Edits to a minibinder against a Chryseobacterium DUF4136 protein

The target was a DUF4136 domain-containing protein from Chryseobacterium.

Target sequence: MKKTLFLFLIILSSCLTAQRVKVISGDYNFLKDQKFIKVVFKFEGVTFTKKKISEVQYVANRMGEIEKRSGKEEAEKWKNDWEYSKAKTFQDKFLASWNKNTDIKAATNFEMTKYTLIMEPTWVSQGIFGGIGSIPAEMNSKMSFVETDNPDNILMVVEGIKATGDNVIGIPNNNDRIAECYAKTSKMLALKVDHYTKK

Starting binder sequence: MITEEEFIFKAMVLLIRYYKAKYNTDDKELQKKLWKEYLELAKEYSKIVGFNIKFLEEASDIIDEAFNMVKYGGYSEEYKEYLNQ

The two are predicted to dock like this:
Amino acid sequence: MKKTLFLFLIILSSCLTAQRVKVISGDYNFLKDQKFIKVVFKFEGVTFTKKKISEVQYVANRMGEIEKRSGKEEAEKWKNDWEYSKAKTFQDKFLASWNKNTDIKAATNFEMTKYTLIMEPTWVSQGIFGGIGSIPAEMNSKMSFVETDNPDNILMVVEGIKATGDNVIGIPNNNDRIAECYAKTSKMLALKVDHYTKK
Amino acid sequence: MITEEEFIFKAMVLLIRYYKAKYNTDDKELQKKLWKEYLELAKEYSKIVGFNIKFLEEASDIIDEAFNMVKYGGYSEEYKEYLNQ
Repeated sequence: MKKTLFLFLIILSSCLTAQRVKVISGDYNFLKDQKFIKVVFKFEGVTFTKKKISEVQYVANRMGEIEKRSGKEEAEKWKNDWEYSKAKTFQDKFLASWNKNTDIKAATNFEMTKYTLIMEPTWVSQGIFGGIGSIPAEMNSKMSFVETDNPDNILMVVEGIKATGDNVIGIPNNNDRIAECYAKTSKMLALKVDHYTKK
Repeated sequence: MITEEEFIFKAMVLLIRYYKAKYNTDDKELQKKLWKEYLELAKEYSKIVGFNIKFLEEASDIIDEAFNMVKYGGYSEEYKEYLNQ
């Protein structure tokens, strides 16, 4: 009994500290007959770094540091890449990873799917890559499956927890590391979707 | 002994050339050579200033800036002289 309880506590503790997806409400059953899903990406309310600052403050801090070092033009290039990454790079990495890991195909432009996945990061740490040393990026997220024509009808809510951006090739910039967090989050969820919807 | 200014300049030139070799010419051997040269420079500078978070943040920022210079253009005149080597 005590040995079984001790083993049980070790297993539970390990689950709480690993990168994972966690179902908060609902289940995967509604997806069993679907071949396609629409994905909507949102970036509202995301907090950044250990201090959990807002996106506005995060962008201001990064642009300010670059402006001091390299001038206003270089800070604006950083801002342009940040906006491009939110609108395309992050989403592309999520979709590619999803479509690789399950038979239910995902895109932002599917208009006729019964269900929509709403993907929302909640916290991001950008990591550091200096070449001779690195700290991977990390991300938490909330992912909600809703009816496309009635989004107030939520079928399942899943949290992505501690997804690390550690699968990068070459010299990753800041946004490449965050994009890999999107890919990792997508893979973790898509593998669960595949498992529970396999016929 | 290299200064911070010398490190930033040399690192920026190597990384701009790296990203051009990756995205403009797809020259994998040049990418590998330039990456190795950057790592050697970064190791040398880390011995002077210490291997710590401040150093890693500076190096990471230089990488971001080099990428953005290649993607969005507008190199300063000081880099242009060295980019065709």

All structures and binding changes described here were computed, and none was measured.

The first variant, F55V, ranked higher than the starting design and became the reference. Phe55, on the binder's third helix, had rested against the target's loop residue Ile132, which the smaller valine only grazed. Binder Phe51 also lost contact with target Gly133. The contacts did not explain the gain, though a bulky ring may have fitted poorly beside this loop.

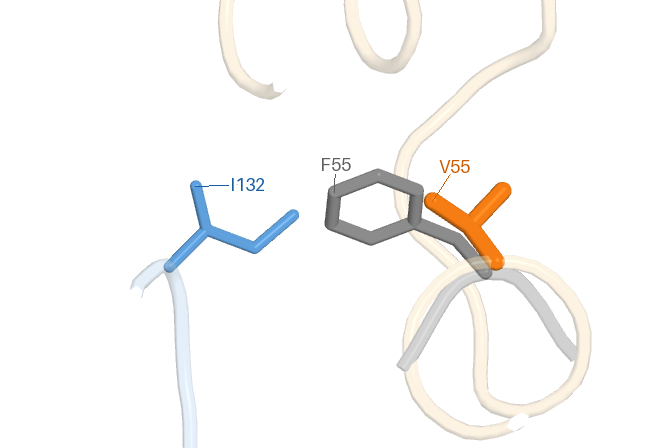
F55V beside target Ile132, with the old side chain in gray, the new one in orange and the target in blue. Throughout, dashed lines are the polar contacts of just the one model drawn; the text goes by what most predictions agree on, which may be fewer bonds.

E58L/F67S/G74S was predicted to be beneficial, and all three edits were carried forward. On the third helix, Ser67 hydrogen-bonded to target Asn173, where phenylalanine had only packed, and Leu58 gave up a faint contact with target Arg69. In the following loop, Ser74 kept the backbone hydrogen bond to target Lys77 and added a bond to target Glu73. Binder Ser60 and Gly73 each lost a hydrogen bond. Small hydroxyl side chains plausibly suited this polar patch, but no edit was tested alone.

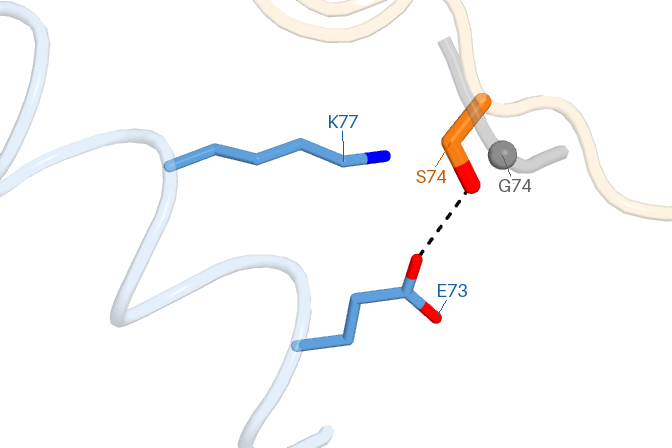
G74S with target Glu73 and Lys77.

The reversal V55F ranked lower than the reference. Phenylalanine again pressed against target Ile132, and binder Asn68 gained contact with target Asp81. Valine had now been preferred in two backgrounds despite touching the target less, and it stayed.

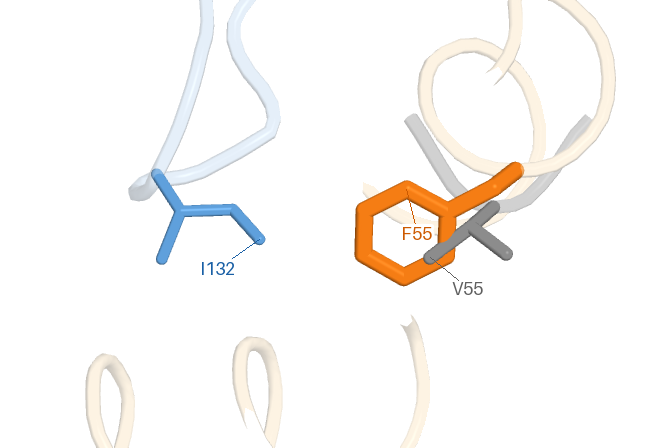
V55F next to target Ile132.

K43L/A59Y/S60W was predicted to be severely damaging, and the binder could not be placed reliably. In the reference, Ala59 on the third helix lay against target Gly130, while Ser60 skimmed target Ile128, Phe129 and Arg177. Lys43, on the second helix, only brushed target Ile132. Two large aromatics probably lacked room so near the target's loop, although the blame could not be divided among the edits.

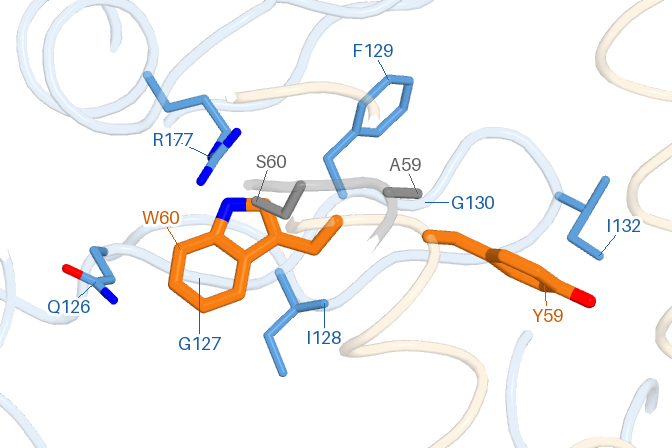
S60W and A59Y with the target loop from Gln126 to Gly130, Ile132 and Arg177.

K33E/F51L/M69L also ranked far below the reference. Position 33, on the second helix, had no stable target contact with either charge, and Leu51 in the binder's loop met target Ile132 as phenylalanine had. On the third helix, Leu69 lost methionine's contact with target Glu74, and Tyr72 lost its hydrogen bond to the backbone of target Asp81. That end of the helix may have loosened, but these modest changes did not clearly account for so large a drop.

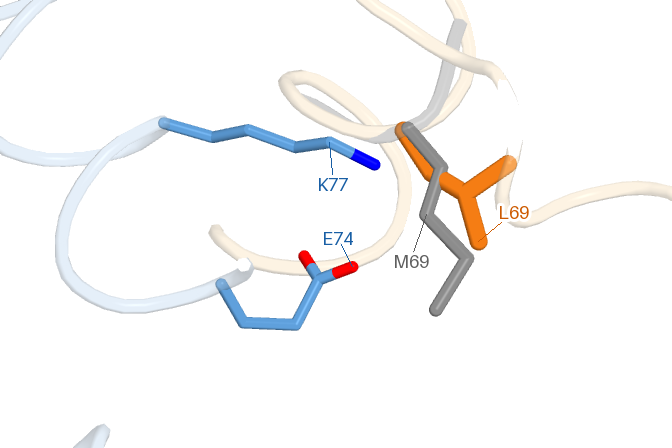
M69L near target Glu74 and Lys77.

The single edit K71E was predicted to destabilize the complex. Lys71, late in the third helix, had formed a salt bridge with target Asp81. Glutamate put a negative charge beside that carboxylate, and neighboring binder Tyr72 lost its hydrogen bond and packing with Asp81. Exchanging attraction for repulsion was the likely cause.

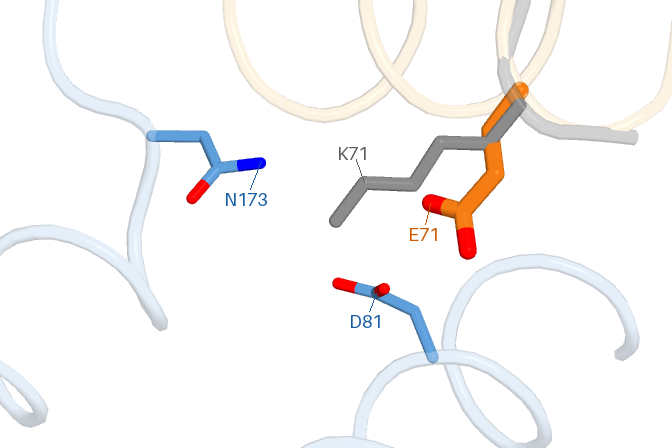
K71E with target Asp81 and Asn173.

Y19T was predicted to be deleterious. From the first helix, Tyr19 had hydrogen-bonded to the backbone of target Ile171, whereas the shorter threonine made no lasting contact. Binder Tyr18 lost its own bond to that backbone, and binder Ile63 and Ser67 lost contacts with target Asn173. New contacts from binder Ser60 and Asp64 apparently did not compensate, suggesting that tyrosine's reach mattered.

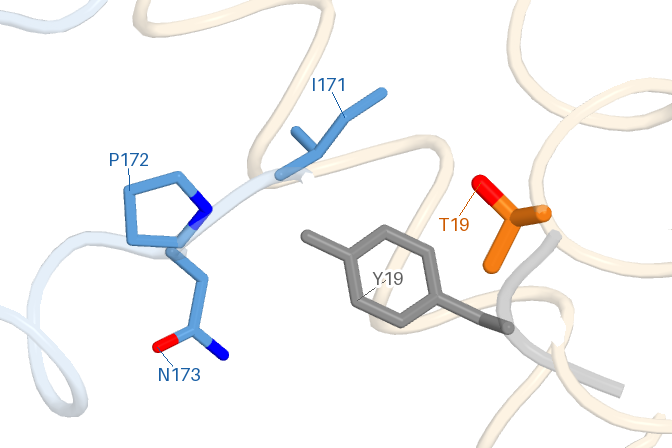
Y19T alongside target Ile171, Pro172 and Asn173.

With L56S/D61Q, the design ranked far lower and had no dependable bound arrangement. Both positions lay on the third helix, where Leu56 had packed against target Ile132 and Gly133, and Asp61 had formed salt bridges with target Arg62 and Arg69. The variant removed hydrophobic bulk and a complementary charge together, so either loss, or both, could have been responsible.

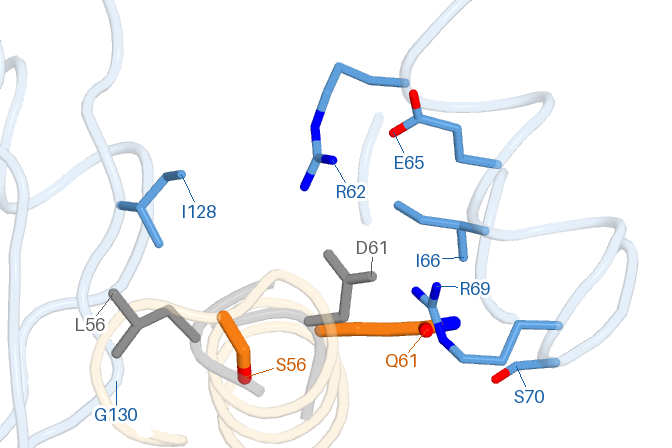
D61Q and L56S laid onto the earlier design's pose, near target Arg62, Arg69, Ile128 and Gly130.

L56V/M69V/K71Q was predicted to destabilize the complex strongly. Val56 still met target Ile132 and Gly133 and also reached Ile128. The losses came at the other end of the third helix, where Val69 only grazed target Glu74 and Lys77, and neutral Gln71 could not keep the salt bridge with target Asp81. Binder Tyr72 and Ser74 lost hydrogen bonds as well. This fitted a preference for Met69 and Lys71 without isolating either.

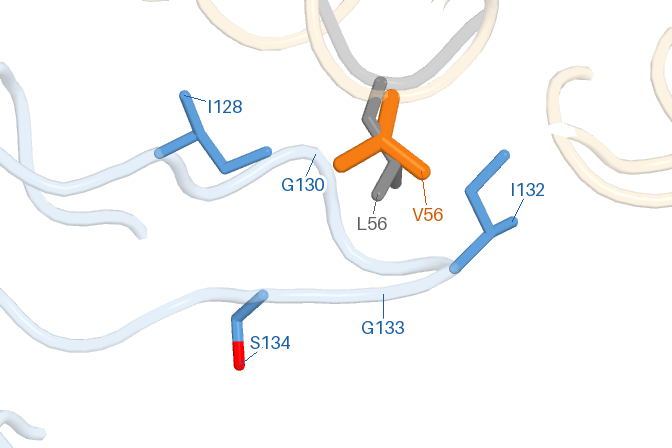
L56V among target Ile128, Gly130, Ile132, Gly133 and Ser134.

E57Q/D64P was predicted to be highly deleterious, leaving the binder's position uncertain. Glu57 had made only a glancing contact with target Ile128, but Asp64 had paired with target Arg62 and hydrogen-bonded to the backbone of target Asn174. Proline offers neither interaction and tends to disrupt helices. In the middle of the third helix it was the likelier culprit, though it was not tried separately.

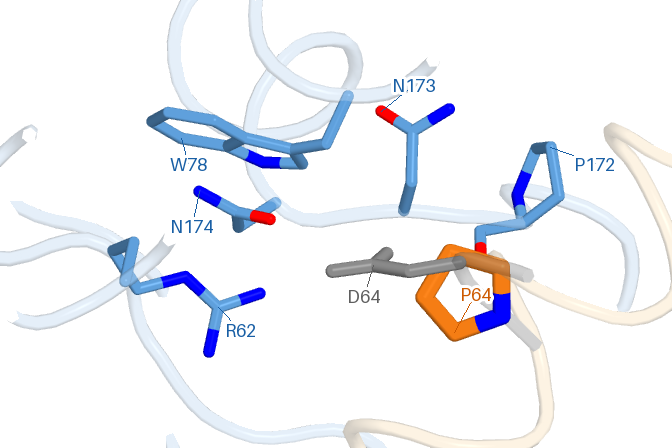
D64P with target Arg62, Trp78 and Pro172 to Asn174.

L15A ranked below the reference. Leu15, on the first helix, had made a hydrophobic contact with target Ile171 that alanine did not maintain, and binder Tyr38 lost its hydrogen bond to the backbone of target Gly130. Binder Lys43 and Ser60 gained contacts along the target's loop, but these seemingly did not make up for the losses.

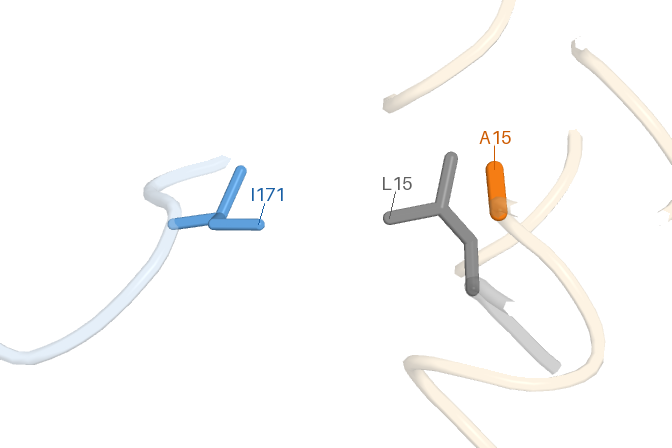
L15A opposite target Ile171.

F51M/D64E was predicted to stabilize the complex and became the new reference. Met51 preserved the loop contact with target Ile132. Glu64 kept the salt bridge to target Arg62 and the bond to the Asn174 backbone, while adding another hydrogen bond to Asn174 and packing against target Pro172 and Asn173. The first helix changed partners: binder Tyr18 and Tyr19 lost their bonds to target Ile171, Tyr19 met target Pro172, and binder Ile8 met target Arg69. Carrying the same charge on a longer side chain plausibly helped, but Met51 may have contributed too.

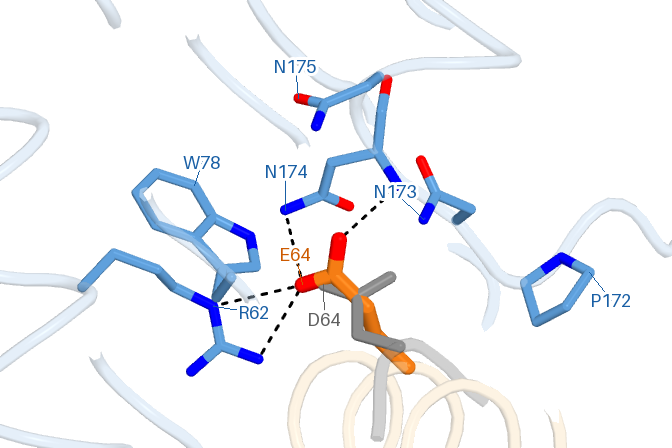
D64E with target Arg62, Trp78 and Pro172 to Asn175.

D61I ranked far lower than this new reference. Asp61 had formed a salt bridge with target Arg69 and both packed against and made a backbone hydrogen bond to target Arg62. Isoleucine scarcely touched either arginine. The binder's Glu65 also lost its bridge to Arg69, and its Glu64 lost a bond to target Asn174. An acid therefore seemed to suit this basic patch, even with the target's own Glu65 close by.

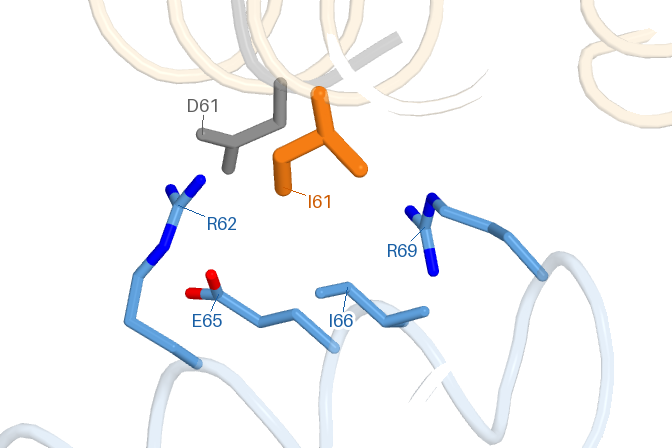
D61I facing target Arg62, Glu65, Ile66 and Arg69.

A59V/I63V was predicted to be neutral and was not carried forward. On the third helix, Val59 kept the contact with target Gly130 and added Ile132, while Val63 met target Phe129, Gly130 and Pro172 just as isoleucine had. Among several shifts elsewhere, binder Asp61 lost its salt bridge with target Arg69, which suggested that this bridge alone did not explain the value of Asp61.

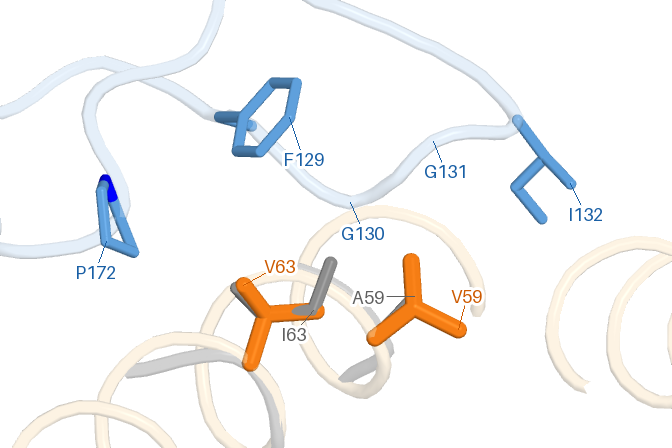
I63V and A59V with target Phe129 to Ile132 and Pro172.

A42L was predicted to be tolerated, ranking about level with the reference, which stayed unchanged. Both side chains met target Ile132 from the second helix. With leucine present, binder Leu56 lost contact with target Ile128 and Gly133, so the extra bulk may simply have redistributed the packing.

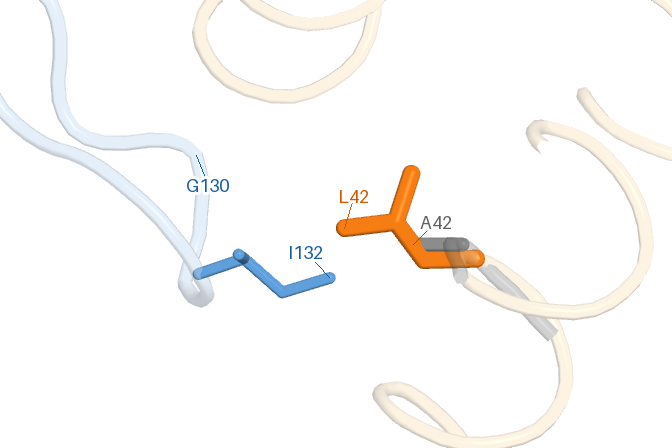
A42L beside target Gly130 and Ile132.

The best design overall was the reference established by F51M/D64E. It carried F51M/F55V/E58L/D64E/F67S/G74S and ranked far higher than the start, with a confidently predicted interface.

Final binder sequence: MITEEEFIFKAMVLLIRYYKAKYNTDDKELQKKLWKEYLELAKEYSKIVGMNIKVLELASDIIEEASNMVKYGSYSEEYKEYLNQ

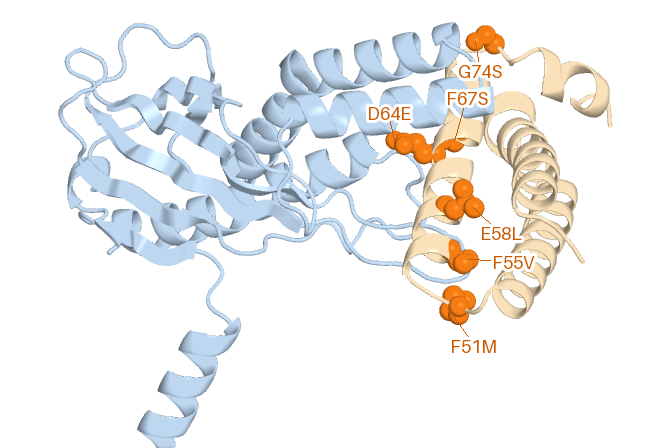
The final complex, with the target in pale blue, the binder in pale orange and side chains that differ from the start as orange spheres.

The predictions favored a binder whose third helix joined a close, mostly nonpolar fit against the target's Ile128 to Gly133 loop with well-placed charges. Binder Trp35, Leu39, Met51, Leu56 and Ile63 covered that loop, and Tyr38 and Ser60 hydrogen-bonded to its backbone. Valine was preferred to phenylalanine at 55, and modest aliphatic side chains suited 59 and 63. Acids at binder positions 61, 64 and 65 matched target Arg62 and Arg69, while Lys71 matched target Asp81. The first helix did better with the long side chains of Leu15 and Tyr19 near target Ile171 and Pro172. Support for binder Met51, Glu64, Ser67, Met69 and Ser74 came only from combined edits.

The predictions disfavored a hydrophobic replacement for Asp61, an acid at 71 and short side chains at 15 or 19. On the weaker evidence of combined edits, they also argued against large aromatics at 59 and 60, serine at 56, branched replacements for Met69 and proline within the third helix.